Side-chain edits in a minibinder designed against TRAP

The target is the signal transduction protein TRAP from Jeotgalicoccus.

Target sequence: MYIHSTTGTINYLDTIFKEHDNLYFQANGENAVLYYEDSNNESMFKTKRSYKVINSMGELNDKLPLAVYHIPAYGTGKSTIISHLSDFAEKLKQARGLNAFRISQNIDGENYLVLLSFVELSAYHDFKDSDTFKNYLTMDVLKQFQNIEAMFQDYISTKLYFSLHEYREQMNELEDNY

Starting binder sequence: QSLLQRFISLIRRFIKVARKLAKVIAEGDDSSESKKRKKRLGKWLRLLYSMIKDVGETLIFILEASSSSSRSQ

A model of the two together, with the target as the first chain:
């Protein structure tokens, strides 16, 4: 099973979204993302990132908050990160407030993508305070898989995506209406 | 977008939400809708703070690694 994704503006991605079934569409103030899961390792997207799913639970739902962790792995980190993420997956199966998860590896093999789908925003906050987060996803933990020379171009990052409805409510609340 | 640019962008969004919350509080409206709005804005602030902390920790790690390398010269 593969995850295929592309990022861009909402307007651009909407033109793609309207032409296809089974695409998931989420946004935040930084960008928007289209993604889908398929058995085919070839993406339908022109500008693409594709990942092989190595561990999973539950069904993704683009109406729910999605935390996305990009985790590069270099040198000896390549051999140890798989075991680390396997242990993490076992802990995630017991996590509360988690709707679904995906642990995946870029098809080119140099980084990992972790998707965490939460039942609501407060569940994301509770997860960030949990021992599971502290033991597996903090910078103090993940830095052991990193390479200082490579970090200028490829570093650990976290993004949080919302449903289009939640994103639009956020934008409406920031408007000054006089 | 560089990591520093992302950090600054998140801080700008945090300030924008904080200004909006302050404005909503200053209006003094005690309606049910106003209370829900304050709660939602507060949730966004906590979330943005969490993301700013994550990006900031990554920046500090990179800067400390660079500083240690510079001192050896």
């Amino acid at each position: 099973m593969y995850i295929h994704s592309t990022t861009g503006t909402i307007n651009y991605l909407d033109t793609i979204f309207k032409e296809h079934d089974n695409l998931y569409f989420q946004a935040n103030g930084e960008n928007a993302v289209l993604y889908y899961e398929d058995s085919n390792n070839e993406s339908m997207f022109k500008t693409k990132r594709s990942y092989k799913v190595i561990n999973s639970m539950g069904e993704l739902n683009d109406k729910l908050p999605l935390a996305v962790y990009h985790i590069p792995a270099y040198g000896t980190g390549k051999s140890t990160i798989i075991s680390h993420l396997s242990d993490f997956a076992e802990k995630l199966k017991q996590a509360r407030g988690l709707n679904a998860f995906r642990i995946s590896q870029n098809i080119d093999g140099e980084n990992y993508l972790v998707l965490l789908s939460f039942v609501e925003l407060s569940a994301y906050h509770d997860f960030k305070d949990s021992d599971t987060f502290k033991n597996y996803l903090t910078m103090d933990v993940l830095k052991q898989f990193q390479n200082i020379e490579a970090m200028f171009q490829d570093y650990i990052s976290t993004k949080l995506y919302f449903s289009l409805h939640e994103y639009r409510e956020q934008m409406n609340e920031l408007e000054d209406n006089y | 977008q560089s990591l520093l640019q992302r950090f600054i962008s998140l801080i700008r969004r945090f300030i924008k939400v904080a200004r909006k919350l302050a404005k909503v509080i200053a209006e003094g409206d005690d309606s049910s809708e106003s209370k829900k709005r304050k709660k939602r804005l507060g949730k966004w602030l906590r979330l943005l703070y969490s993301m700013i902390k994550d990006v900031g920790e990554t920046l500090i790690f990179i800067l400390e690694a660079s500083s240690s390398s510079s001192r050896s010269q």

All structures and outcomes described here come from computational prediction rather than measurement.

The first step makes the binder edits K23R and S69L, and the design ranks higher. On the first helix, Lys23 forms a salt bridge with the target's Asp176, whereas Arg23 lies against its Tyr178. On the second helix, Ser69 has no lasting partner, while Leu69 reaches the target's Ile148, a plausible hydrophobic gain. Although the binder's Ile62 leaves the target's Met151, this design becomes the parent sequence, the best so far and the basis for further edits.

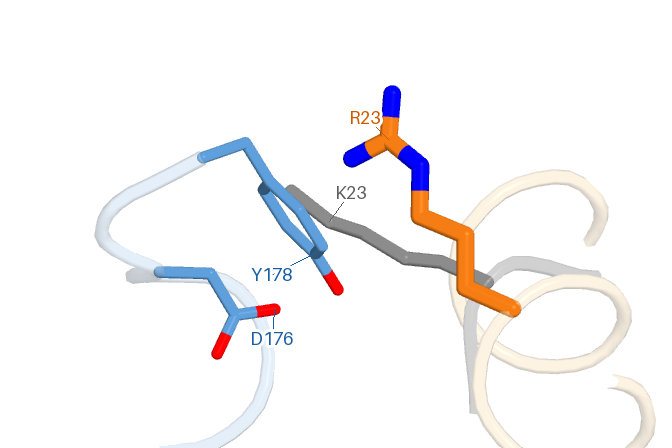
K23R beside the target's Asp176 and Tyr178, with the old side chain in gray, the new one in orange and target residues in blue. Here and below, any dashes link polar atoms that lie close in one sampled model; some don't hold up in repeat predictions, and the text doesn't count them.

With Q1M, L47A and F61Y, the second step ranks far higher. Ala47, in the second helix, gives up leucine's contacts with the target's Tyr124, His125, Leu160 and Phe162 and rests on Leu121. Tyr61 keeps phenylalanine's packing against the target's Met139, Lys143 and Met151, and the terminal Met1 has no stable contact. The binder's Trp44 gains a hydrogen bond to the target's Glu166. A smaller residue 47 may let the helix settle differently, but no edit is tested alone. All three are carried forward.

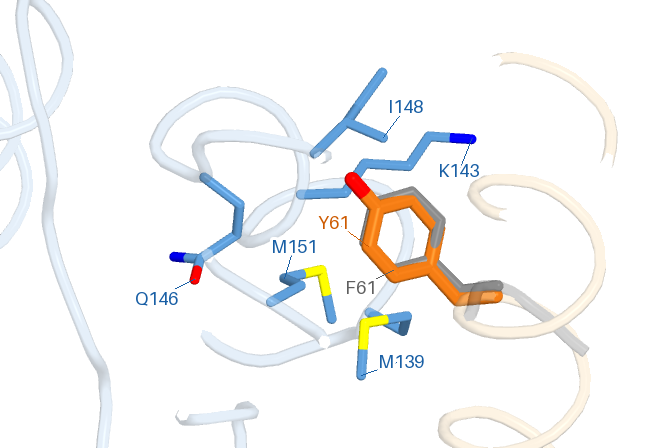
F61Y among the target's Met139, Lys143, Gln146, Ile148 and Met151.

Step three, R6L and E57D, ranks lower and is discarded. The binder's Arg6 forms a salt bridge with the target's Glu30 and a hydrogen bond to the backbone of its Thr158. Leucine can do neither and loses steady contact. Since either acid at binder position 57 only grazes the target's Met139, losing the arginine is the likelier cause.

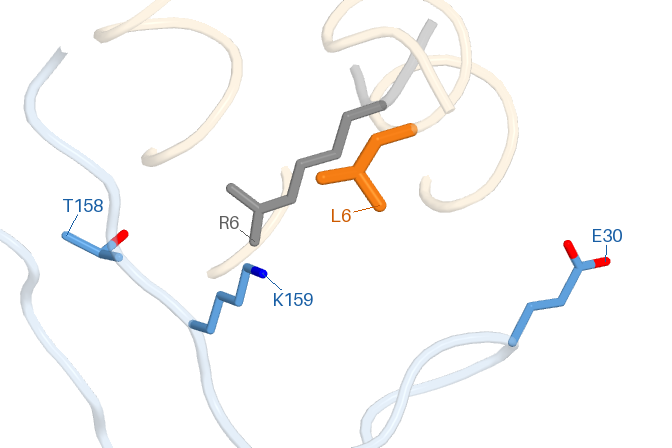
R6L near the target's Glu30, Thr158 and Lys159.

R37K, W44Y and A65G together also rank lower. The binder's Trp44 spreads across the target's Glu166, Glu169, Gln170 and Glu173, while the smaller Tyr44 lies on Phe162 and Gln170 without the bond to Glu166. Lys37 moves its salt bridge from the target's Glu173 to Asp176, and Gly65 scarcely meets the target's Ile148, which alanine packs against. Reduced packing may explain the drop, as may glycine's tendency to loosen helices.

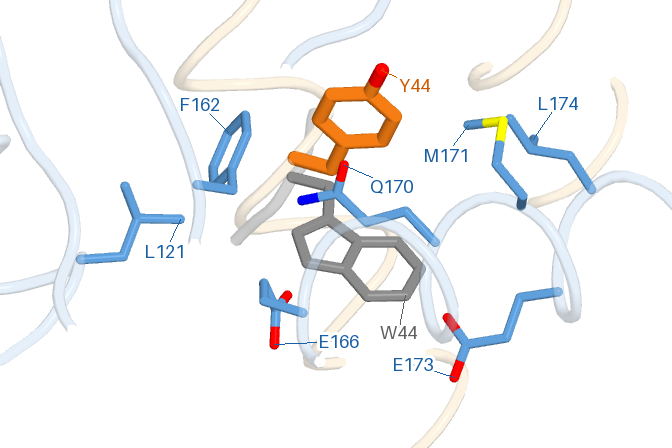
W44Y beside the target's Phe162, Glu166, Gln170 and Glu173.

Step five introduces A47V, D54W and S68W and ranks far lower, with no reliable model of the complex. In the parent sequence, Asp54 pairs with the target's Lys128 and hydrogen-bonds to its Thr158, a polar setting ill suited to a bulky, uncharged tryptophan. Val47 and Trp68 also add volume near the target's Leu121 and Ile148, respectively, so the cause remains uncertain.

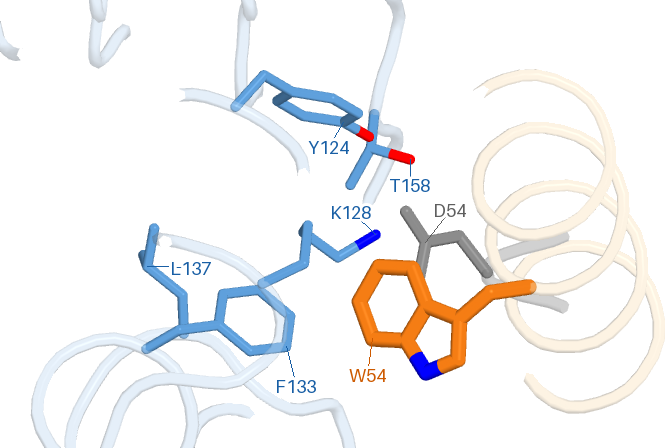
D54W laid onto the parent's pose, near the target's Tyr124, Lys128 and Thr158.

The combination of R13F, K20R, R23L and L69A ranks far lower too, and its placement on the target is uncertain. The edits replace Arg13, which rests on the target's Gly29, and Lys20, which bonds to the backbone of its Glu173. They also shorten Leu69, which covers the target's Ile148 and Glu149. Arg23 has no steady partner in the parent, so the other changes seem more likely to matter.

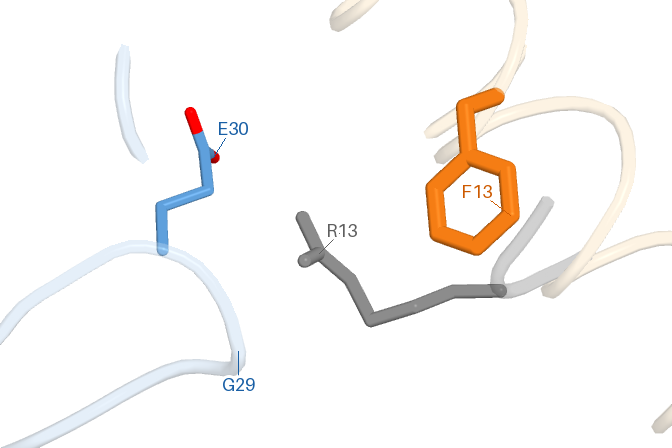
R13F laid onto the parent's pose, beside the target's Gly29 and Glu30.

In step seven, R23H, R46Q, D54V and L69V yield a design that ranks far lower and has no dependable pose. Neutral residues replace both the binder's Arg46, paired with the target's Asp129, and its Asp54, paired with the target's Lys128. Losing these neighboring salt bridges could unsettle the middle of the second helix, though the smaller Val69 may contribute.

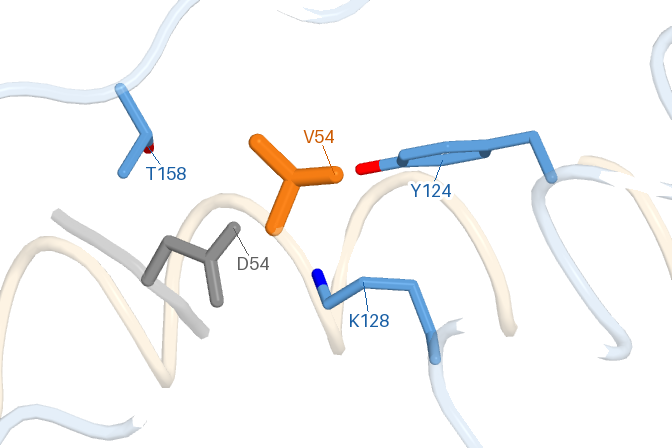
D54V laid onto the parent's pose, with the target's Tyr124, Lys128 and Thr158.

The design carrying R6Y, S50D and L69E ranks lower. Tyr6 bonds to the target's Asn28 and leans on its Lys159, but lacks arginine's links to Glu30 and Thr158. Ser50 hydrogen-bonds to the target's Tyr124 and Lys128, whereas Asp50 merely rests against Lys128 despite their opposite charges. Glu69 hardly reaches the target's Ile148 and Glu149, perhaps because an acid suits neither a hydrophobic neighbor nor another acid.

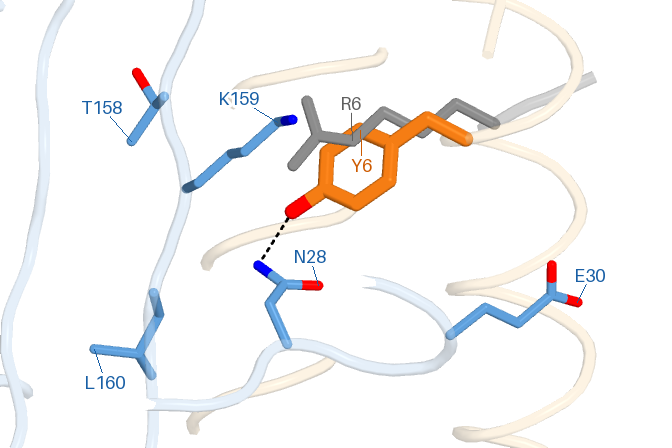
R6Y among the target's Asn28, Glu30, Thr158 and Lys159.

Step nine tries R13K, R23H and R46N, and ranks lower as well. Asn46 still touches the target's His125 but cannot keep the salt bridge to its Asp129, which may account for the decline. Lys13 lies on the target's Leu174 instead of Gly29, and binder position 23 stays without a regular partner.

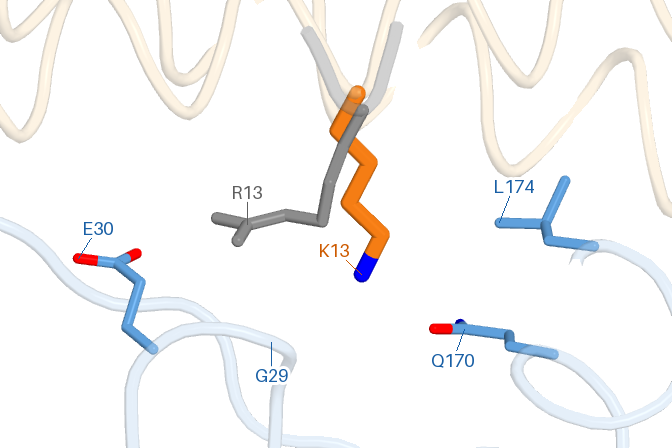
R13K with the target's Gly29, Glu30, Gln170 and Leu174.

V17F, E27L, L48Y and E57D make up step ten, which ranks higher. Phe17 keeps valine's contact with the target's Leu174 and extends to Gln170. Leu48 has no stable target contact, but Tyr48 packs against the target's Phe162 and Gln170 and hydrogen-bonds to the latter. Aromatic rings from both helices thus meet the same patch, probably improving the fit. The binder's Lys20, Arg23 and Arg37 also gain hydrogen bonds to the target backbone at Asp176, Asn177 and Tyr178, respectively. Leu27 and Asp57 add no evident contact, but all four edits enter the parent sequence.

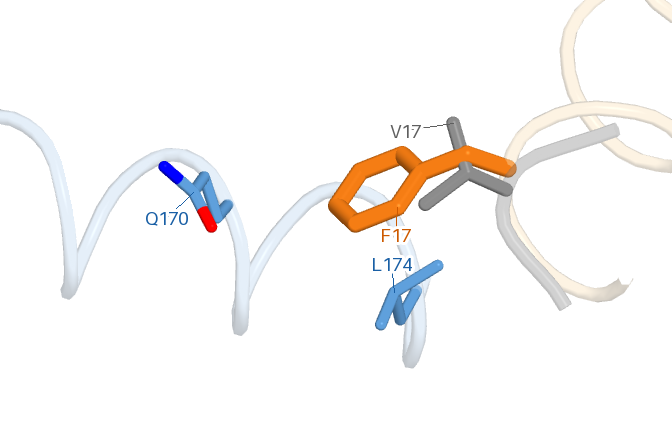
V17F beside the target's Gln170 and Leu174.

Step eleven, with R46H, Y48S and D54T, ranks far lower, and the prediction finds no convincing arrangement. Serine is too short to replace the Tyr48 ring against the target's Phe162 and Gln170. His46 and Thr54 remain polar but are poor substitutes for the charged partners of the target's Asp129 and Lys128.

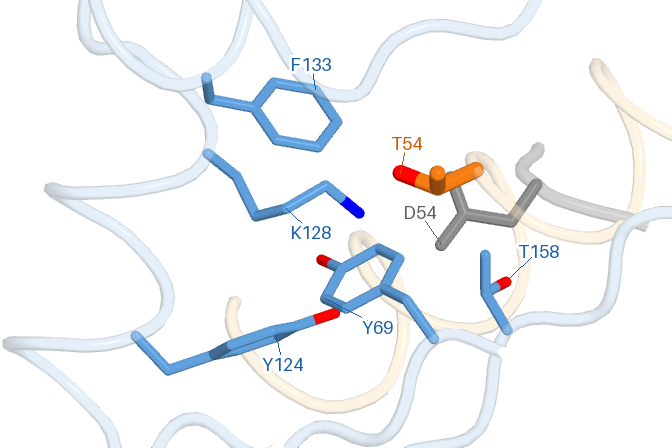
D54T laid onto the parent's pose, near the target's Tyr124, Lys128 and Thr158.

A far lower rank also follows L3I, K20Y, R46E and L69S, again without a trustworthy pose. Glu46 would put a negative charge near the target's Asp129, and Tyr20 removes the amine that bonds to the target backbone at Glu173 and Asp176. Leucines that rest on the target's Tyr155 and Ile148 change as well, so no single cause can be assigned.

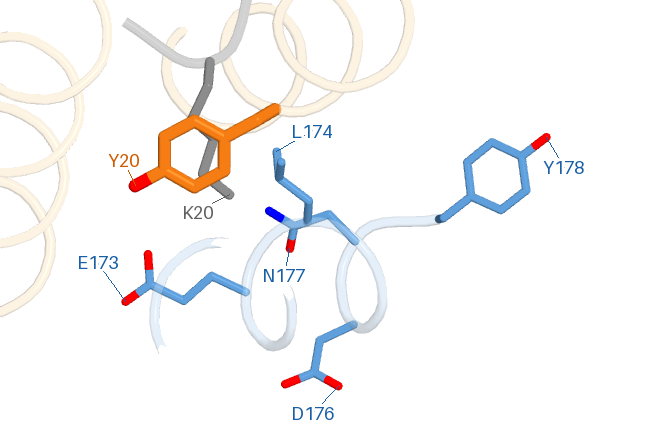
K20Y near the target's Glu173, Leu174, Asp176 and Tyr178.

Step thirteen combines Y48R, S50V and D57S and ranks far lower, leaving the binding mode unresolved. Arg48 puts a flexible, charged chain where a ring meets the target's Phe162, and Val50 lacks the hydroxyl that bonds to its Tyr124 and Lys128. Both seem more consequential than replacing the binder's peripheral Asp57.

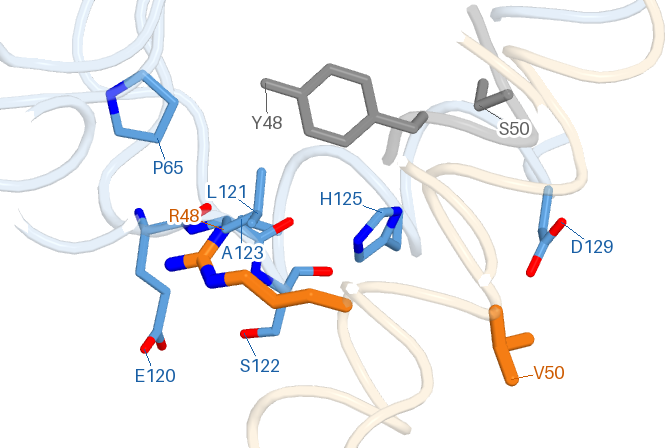
Y48R and S50V laid onto the parent's pose, with target residues including Leu121, His125 and Asp129.

With R6E, F17N, R23N and D54Q, the design ranks far lower. New interactions do form: Glu6 pairs with the target's Lys159, Asn17 bonds to its Gln170, and Asn23 to its Tyr178. However, position 6 loses the target's Glu30 and Thr158, and Gln54 only rests on Thr158, without the salt bridge to Lys128. The binder's Trp44 also loses its bond to the target's Glu166. The new polar contacts apparently do not compensate.

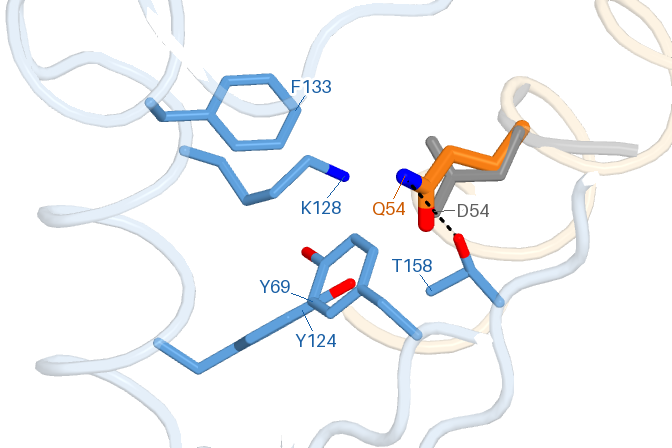
D54Q beside the target's Tyr124, Lys128 and Thr158.

Step fifteen applies R6K, Y48K, D54W and A65W; it ranks far lower and cannot be placed with confidence. Lys6 keeps the positive charge, but Lys48 removes an aromatic contact and Trp54 removes the partner of the target's Lys128. Trp65 may also crowd the target's Met151, where alanine already makes contact.

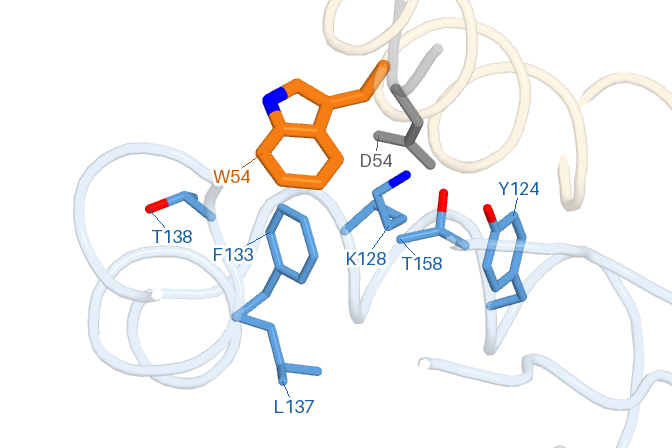
D54W laid onto the parent's pose, near the target's Lys128, Phe133, Leu137 and Thr158.

D54N, D57N and Y61R likewise rank far lower, with no credible pose. Asn54 has nearly the shape of aspartate without its charge, which is consistent with the salt bridge mattering. Yet Arg61 also replaces a ring lying on the target's Met139, Lys143, Gln146 and Met151, and could be repelled by Lys143. The binder's position 57 has little contact to lose.

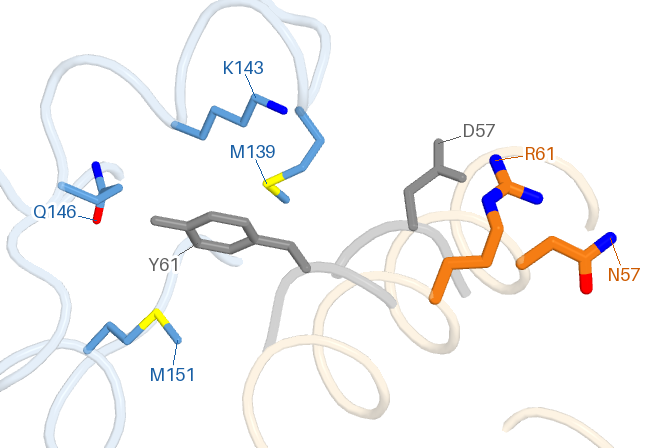
Y61R and D57N laid onto the parent's pose, near the target's Met139, Lys143, Gln146 and Met151.

Step seventeen, R6H and R46A, ranks lower. His6 only brushes the target's Asn28 and Asn31, and Ala46 keeps contact with its His125 but not with Asp129. The binder's Asp54 also loses its bond to the target's Thr158. The loss of both arginine salt bridges is a reasonable explanation.

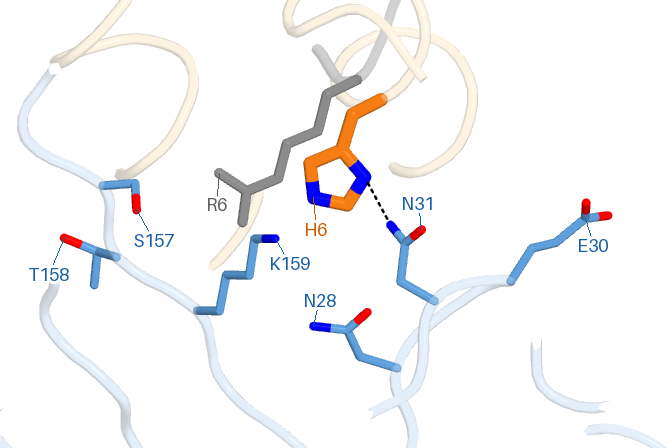
R6H near the target's Asn28, Glu30, Asn31 and Thr158.

The best design overall is that of step ten. It carries Q1M, V17F, K23R, E27L, L47A, L48Y, E57D, F61Y and S69L, ranks far higher than the start, and has a confidently predicted interface.

Final binder sequence: MSLLQRFISLIRRFIKFARKLARVIALGDDSSESKKRKKRLGKWLRAYYSMIKDVGDTLIYILEASSSLSRSQ

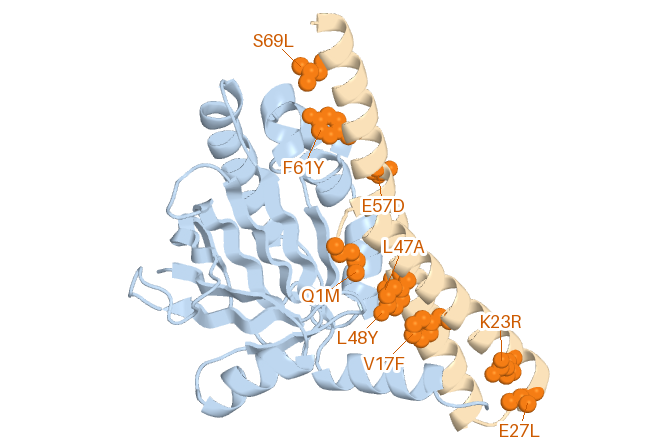
The final complex, with the target in pale blue, the binder in pale orange and the side chains that differ from the start as orange spheres.

Because the edits come in groups, preferences at individual positions are inferences. The predictions favor charge pairing, with the binder's Arg6, Arg46 and Asp54 facing the target's Glu30, Asp129 and Lys128. Every variant that replaces one of these ranks lower, and far lower whenever Asp54 is involved. The binder's Ser50 supplies a small hydroxyl next to the target's Tyr124 and Lys128, while its Lys20, Arg37 and Arg40 engage the target's acidic tail.

The predictions also favor aromatic residues at binder positions 17, 44 and 48 around the target's Gln170, tyrosine at 61 against its Met139 and Met151, and leucine at 69 against its Ile148. Alanine appears to suit binder positions 47 and 65. The changes to avoid, on this computed evidence, are neutralizing or reversing the paired charges, exchanging the interface rings for small or charged side chains, shortening Leu69, and adding bulk where an alanine already meets the target.